Engineer: The target is a DUF6188 family protein from Thermocrispum, possibly just one domain of it, and the binder is a 93-residue helical minibinder.

Target sequence: MDLGVAGQFIAEATGEFALVVRTDGGVEVRVESDFTVSGNRGTVTYSPDTITDSTVFNWLVGKRIIAAVVDDAGALTMTLADGTKISVPPDEEFEAWTLAGPGARKIVSMPGGELTVFSGDK

Starting binder: MTEEQEIALKIFASKAKRYSNAVAWAQYKNGDISFDQFEAIFNMEISVDLDEALEQFFGAFEGIEMSPESRKVYEVLAGQLLKEYDEVRRLLQ

Predicted complex (target, then binder):
């Protein structure tokens, strides 16, 4: 599944008990499960519960998103123009990530990786 | 209130939210509740007040019959949330 954020820029990235990325296209991606950031800085795995510095991801601000896709297992991969990749595998017990977008668009990776699409406009 | 105490309250509210979502999902998948009922729980905002957050978690499931599979998830997560409630309560004293 393509999340439709390619070409958007990261306007905010915070690390308080989650990775929260907000784009200039009005999209918020919230990551509440373990994730990996890879690129020219190497590869680092984060557990959101252990992130005590909310500014640790400020370096993401201003970067352009070139792809954000979800595979058949419900894993999210976000690729940035500088080669950075943010990878979020599914979580067996809890939701792993949530996308909230314009028009009450919401997509959630539920326990086990099954996607739930909420259409807030009915 | 100290910064440490404020952080602990935010973590607790976040966990109460995550645990309620996981229980509601299990109930939906097992046929206990409708998708609309699951969505209502999923969209529920949980207070950062310690006692209100706990009351919101239990209130969401009060009086609802659960399938055996859903009850297993509920009992595990409710027990864990109560344990974490006691830890935060002591930190606030």
């Amino acid at each position: 599944m393509d999340l439709g954020v390619a070409g958007q820029f990261i306007a905010e990235a915070t690390g308080e008990f989650a990775l929260v990325v907000r784009t200039d296209g009005g999209v918020e991606v919230r990551v509440e499960s373990d994730f990996t950031v890879s690129g020219n800085r190497g590869t680092v795995t984060y557990s959101p519960d252990t992130i005590t510095d909310s500014t640790v991801f400020n370096w993401l601000v201003g970067k352009r998103i070139i792809a954000a896709v979800v595979d058949d297992a419900g894993a999210l991969t976000m690729t940035l123009a500088d080669g950075t990749k943010i990878s979020v595998p599914p979580d067996e017990e809890f939701e792993a990530w949530t996308l909230a977008g314009p028009g009450a668009r919401k997509i959630v990776s539920m326990p086990g990786g099954e996607l739930t699409v909420f259409s807030g406009d009915k | 209130m100290t910064e440490e105490q404020e952080i602990a309250l935010k973590i607790f509210a976040s966990k109460a939210k995550r645990y309620s979502n996981a229980v509601a999902w299990a109930q939906y998948k097992n046929g206990d509740i409708s998708f609309d009922q699951f969505e209502a729980i999923f969209n529920m905002e949980i207070s950062v007040d310690l006692d209100e957050a706990l009351e919101q978690f239990f209130g969401a499931f009060e009086g609802i019959e659960m399938s055996p599979e859903s009850r297993k998830v509920y009992e595990v997560l409710a027990g864990q949330l109560l344990k974490e409630y006691d830890e935060v309560r002591r930190l606030l004293q």

What does the site look like?

Analyst: Target loops present Phe17 and Phe94 among the acidic Glu16, Glu32, Glu93 and Glu95, and a helix contributes Asp49. Strands supply Lys106, Val108, Met110, Glu114 and Phe118. All structures and binding effects here come from computational prediction, not from laboratory measurement.

Engineer: What does I7L do in the binder's first helix?

Analyst: Predicted affinity rises, making this design the current lead. Ile7 rests against the target's Phe17, while Leu7 also reaches Thr52. Leucine branches farther from the backbone, which probably suits this patch.

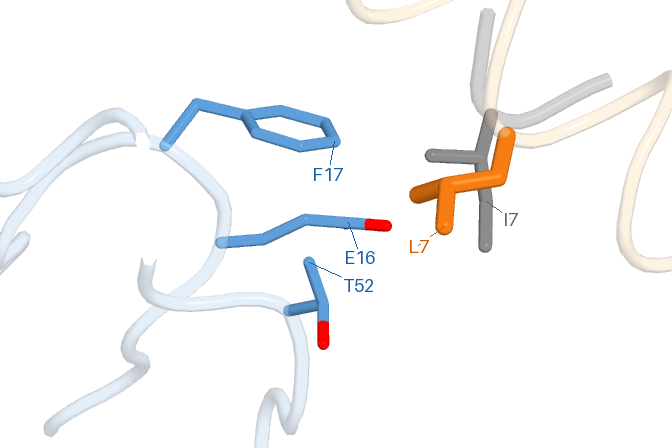
I7L with target Glu16, Phe17 and Thr52; in the close-ups, the old side chain is gray, the new one orange and target residues blue. These views use one predicted model apiece and draw its polar contacts as dashes; a bond that most other predictions lack is treated as absent in the text.

Engineer: And N21R, farther along that helix?

Analyst: Predicted binding is weaker, so Asn21 stays. Its hydrogen bond to the target's Glu95 becomes a salt bridge with arginine. Immobilizing and desolvating that long side chain may cost more than the charge pairing returns.

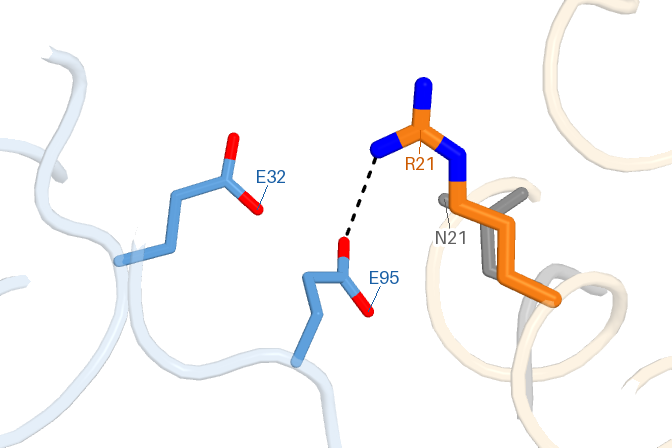
N21R with target Glu32 and Glu95.

Engineer: What about Y19H?

Analyst: Predicted affinity is about the same, and Tyr19 remains. Both rings lie against the target's Phe94, suggesting that the smaller one supplies enough contact.

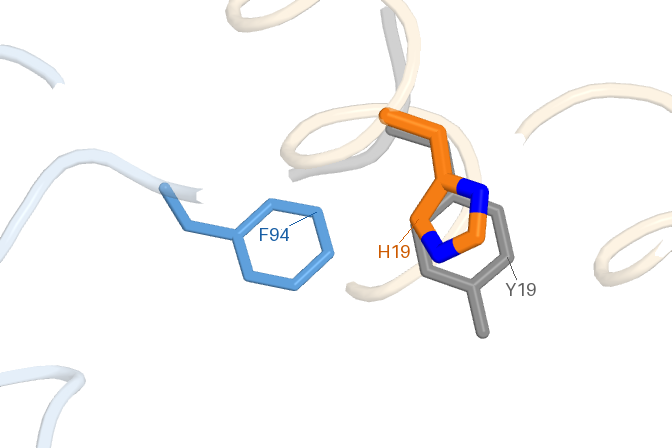
Y19H with target Phe94.

Engineer: How does the charge reversal E6R fare?

Analyst: It is predicted to boost binding and joins the current lead. Neither residue touches the target consistently, so direct contacts don't explain the gain. Replacing a negative charge with a positive one near the target's Glu16 may improve the electrostatics.

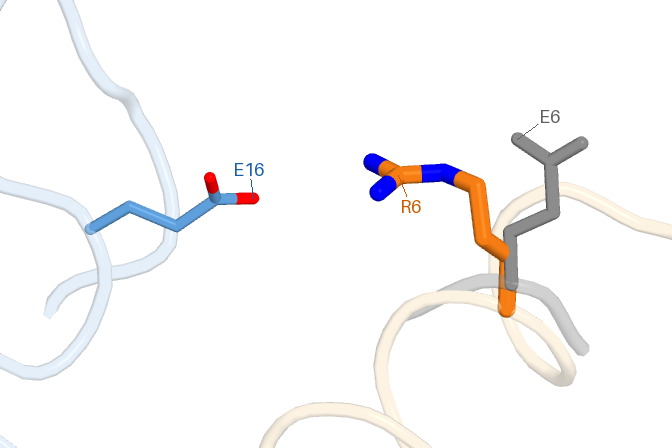
E6R with target Glu16.

Engineer: What happens with I11L/F58L, in the first and third helices?

Analyst: Predicted affinity rises sharply, and both edits enter the current lead. Leu11 keeps isoleucine's contact with the target's Phe17 and adds Asp49, while position 58 has no stable target contact before or after.

The binder's Arg18 leaves Glu32 and the Glu95 backbone to form a salt bridge with Asp49. Its Lys10 now meets Glu16, and its Phe42 meets Glu95. The interface seems to settle differently, but neither edit can be credited alone.

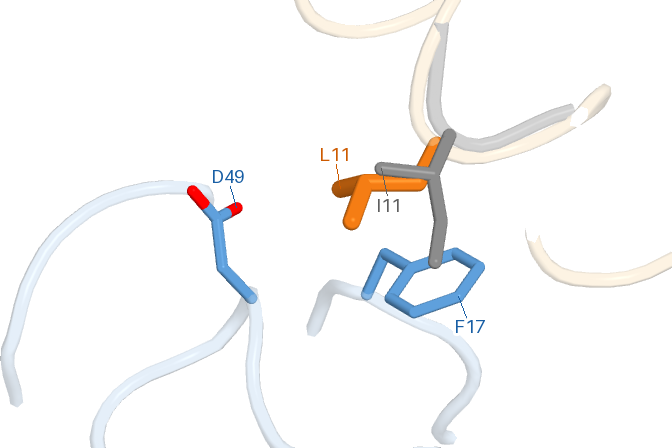
I11L with target Phe17 and Asp49.

Engineer: Does W25Y, in the first helix, change anything?

Analyst: Predicted binding holds steady, so Trp25 is kept. Tryptophan covers the target's Met110, Pro111 and Glu114. Tyrosine preserves the methionine and proline contacts and hydrogen-bonds to Glu114, apparently an even trade.

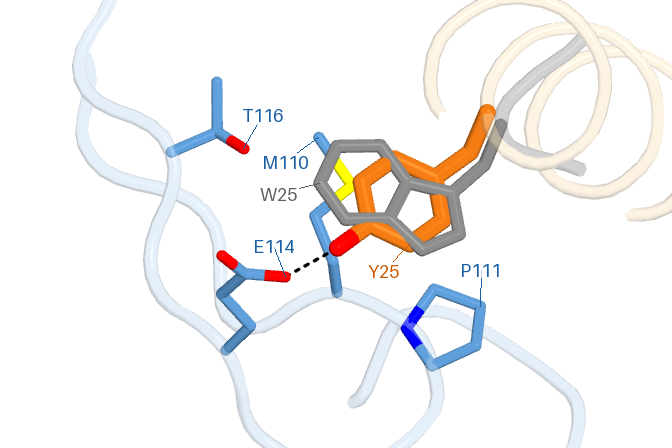
W25Y with target Met110, Pro111, Glu114 and Thr116.

Engineer: And F42I, in the second helix?

Analyst: There is little change in predicted affinity, and Phe42 stays. The ring touches the target's Glu95, Val108 and Phe118, whereas isoleucine touches Met110 and Phe118. This largely nonpolar surface seems to accept either shape.

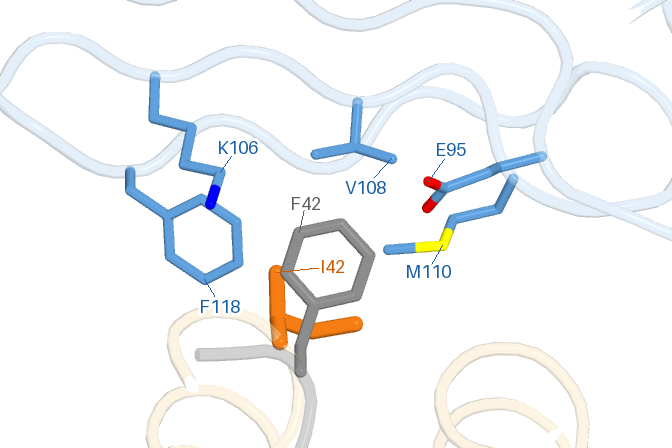
F42I with target Glu95, Lys106, Val108, Met110 and Phe118.

Engineer: What about its neighbor, with N43W?

Analyst: Predicted affinity stays level, and the edit is dropped. Asn43 hydrogen-bonds to the target's Lys106, while tryptophan leans against Lys106 and Phe118. The added surface may just offset the lost bond.

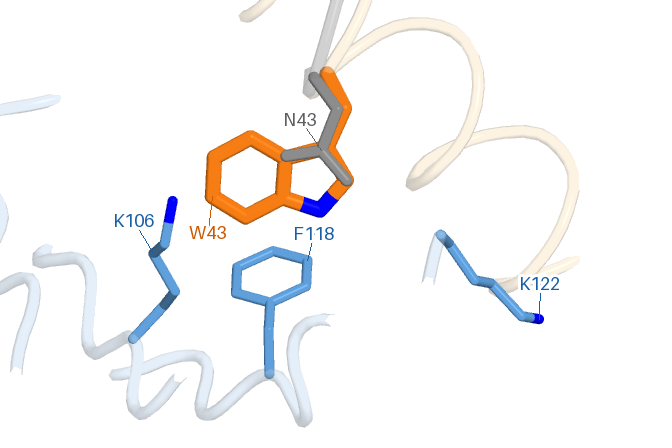
N43W with target Lys106, Phe118 and Lys122.

Engineer: How does F38H, also in the second helix, turn out?

Analyst: Predicted affinity falls steeply, so Phe38 is retained. It nestles against the target's Met110 and Phe118, but histidine finds no lasting contact and the binder adopts a different pose. The more polar ring probably cannot serve as a hydrophobic anchor here.

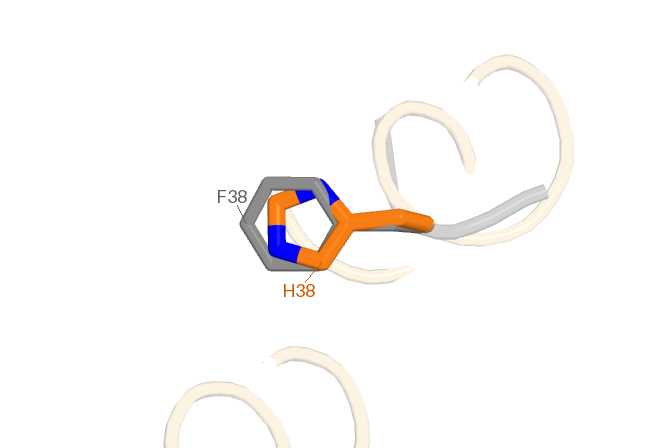
F38H with the old binder laid onto the new pose, where no target residue is close enough to be drawn.

Engineer: What if L7I restores the original residue?

Analyst: That is predicted to diminish binding, and Leu7 stays. In the current lead, leucine touches the target's Glu16, Phe17 and Thr52, and isoleucine misses Glu16. The binder's Lys10 also loses its packing with Glu16, and Phe42 with Glu95. Side-chain shape seems to matter even at equal size.

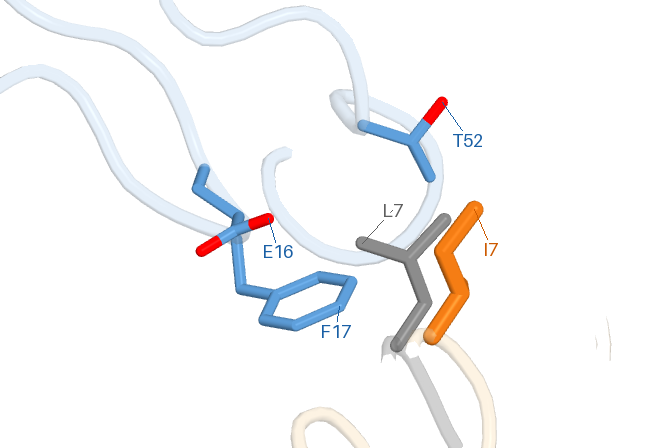
L7I with target Glu16, Phe17 and Thr52.

Engineer: And L77V, in the fourth helix?

Analyst: Predicted binding is essentially unchanged, leaving Leu77 in place. The shorter valine still reaches the target's Phe94, so leucine's extra length appears unnecessary.

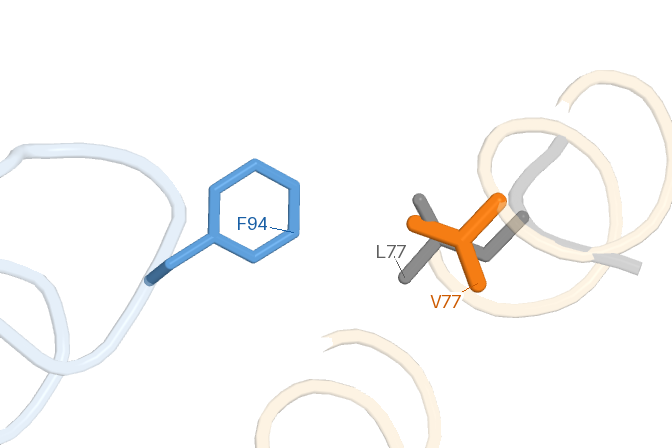
L77V with target Phe94.

Engineer: What does R18N do in the first helix?

Analyst: Predicted affinity falls, and Arg18 is kept. Arginine forms a salt bridge with the target's Asp49 while lying against Phe94. The short, neutral asparagine only grazes Glu32, Phe94 and Glu95, so the loss of both charge and reach is the likely cause.

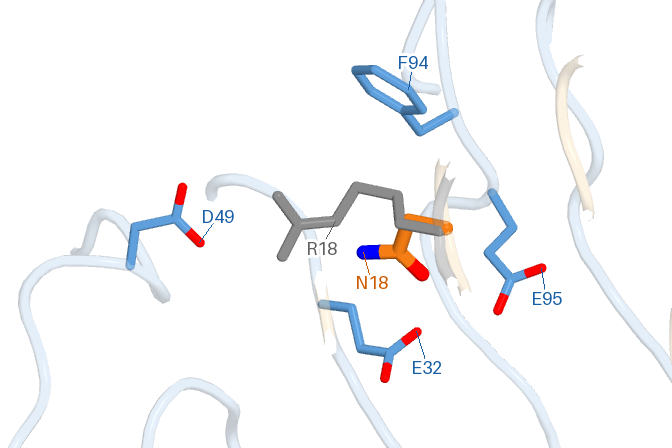
R18N with target Glu32, Asp49, Phe94 and Glu95.

Engineer: How about K15R, a turn away?

Analyst: The design has about the same predicted affinity as the current lead, so Lys15 remains. Lysine just brushes the target's Asp49, and arginine makes a salt bridge with it. That may add little because the binder's Arg18 already engages this carboxylate.

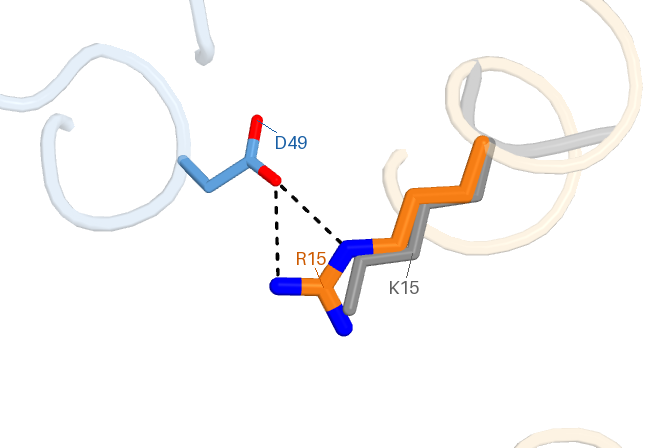
K15R with target Asp49.

Engineer: What is the effect of L7A?

Analyst: Binding is predicted to be weaker, and leucine is kept. Alanine gives up the target's Glu16 and Thr52 and hardly reaches Phe17. Glu16 also loses its contact with the binder's Lys10 and a salt bridge that Arg6 makes in the current lead. Leucine probably helps seat this end of the helix.

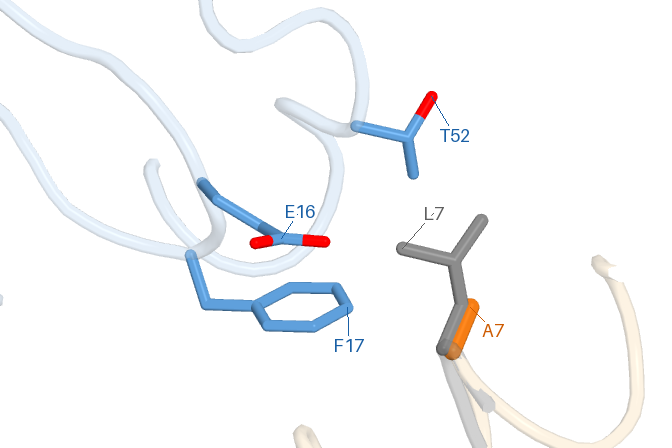
L7A with target Glu16, Phe17 and Thr52.

Engineer: And L11I/Y19W, both in the first helix?

Analyst: The pair is predicted to diminish binding greatly, and neither edit is kept. Ile11 retains the target's Phe17 but loses Asp49, while Trp19 meets Phe94 as tyrosine does. The binder's Arg18 returns to Glu32, and Arg6 and Lys10 lose contacts with Glu16.

This partly reverses the changes seen with I11L/F58L, hinting that Leu11 matters. Still, the bulkier Trp19 could also be responsible.

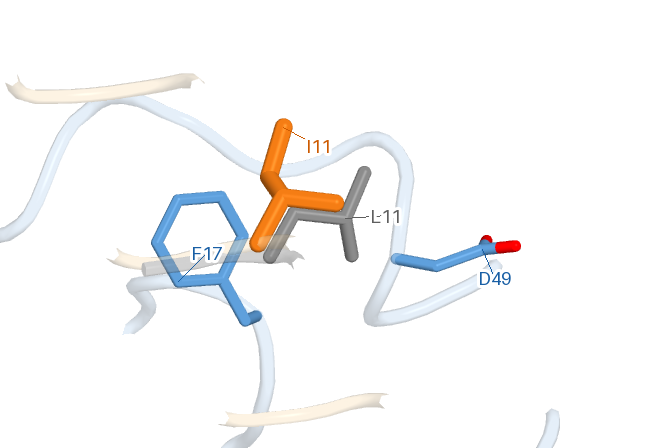
L11I with target Phe17 and Asp49.

Engineer: What comes of A22Q/E39M, in the first and second helices?

Analyst: Predicted binding is much weaker, so the current lead stands. Gln22 keeps alanine's contact with the target's Phe94 and adds a hydrogen bond to the Glu93 backbone. Met39 touches Phe118, as glutamate does.

Elsewhere, the binder's Phe38 loses Phe118, Phe42 loses Glu95, and Leu77 loses Phe94. Glutamine may crowd a space suited to alanine, though the two edits' effects cannot be separated.

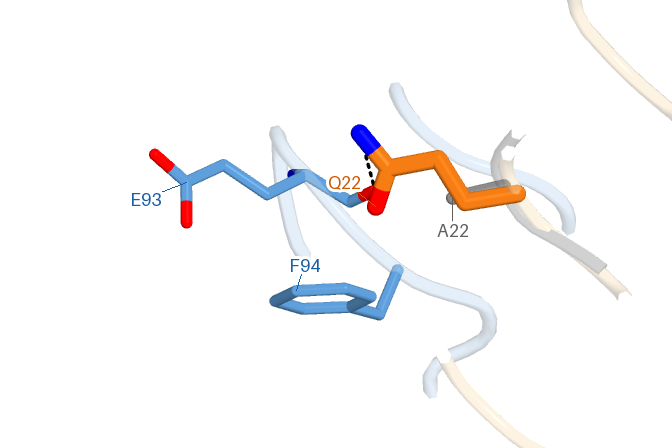
A22Q with target Glu93 and Phe94.

Engineer: How does R18Y fare?

Analyst: There is a large fall in predicted affinity, and Arg18 stays. Tyrosine still contacts the target's Phe94, but offers Asp49 a neutral hydrogen bond in place of a salt bridge. Together with R18N, this suggests a need for a long, positive side chain. The rigid ring may also fit poorly.

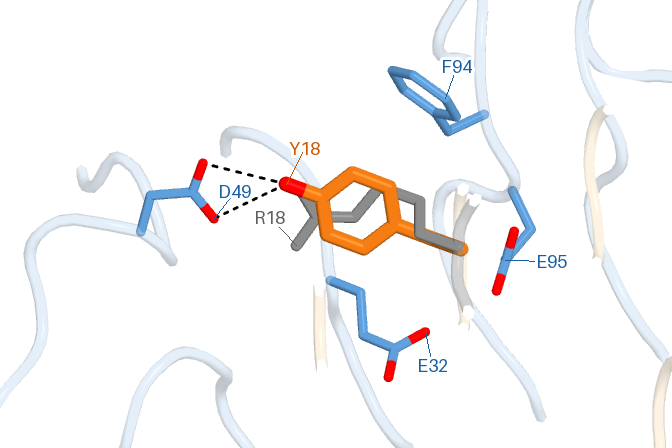
R18Y with target Glu32, Asp49, Phe94 and Glu95.

Engineer: Which design is best overall?

Analyst: The one carrying E6R/I7L/I11L/F58L. Its predicted binding is far stronger than the starting binder's, and its interface is modelled with confidence.

Final binder: MTEEQRLALKLFASKAKRYSNAVAWAQYKNGDISFDQFEAIFNMEISVDLDEALEQFLGAFEGIEMSPESRKVYEVLAGQLLKEYDEVRRLLQ

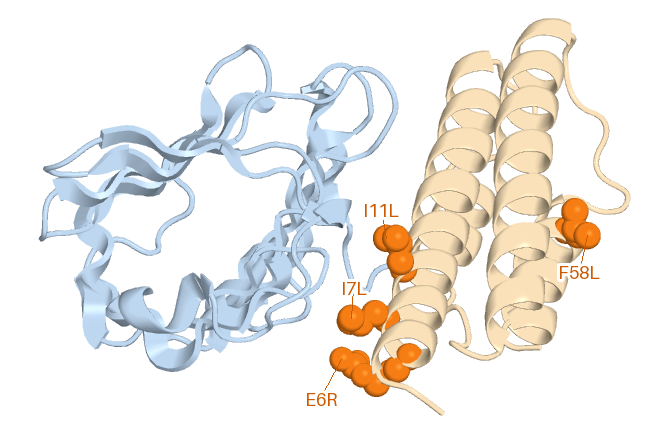
The whole final complex, with the target pale blue, the binder pale orange and side chains that differ from the start as orange spheres.

Engineer: So what does this target want from a binder?

Analyst: The predictions favor hydrophobic contacts flanked by well-placed positive charges. Around the target's Phe17, they favor leucine at binder position 7 and, less certainly, at 11, where it comes paired with Leu58. The binder's Arg6 and Lys10 complement the target's Glu16, and its Arg18 links Asp49 with Phe94. The binder's Phe38 appears to be the anchor against Met110 and Phe118.

Other binder positions are more forgiving: tyrosine or histidine at 19, tryptophan or tyrosine at 25, phenylalanine or isoleucine at 42, asparagine or tryptophan at 43, and leucine or valine at 77.

The predictions argue against isoleucine or alanine at 7, asparagine or tyrosine at 18, arginine at 21, histidine at 38, and the pairs L11I/Y19W and A22Q/E39M. A new salt bridge or hydrogen bond does not by itself raise predicted affinity, so preserving the surrounding packing appears to be the safer priority.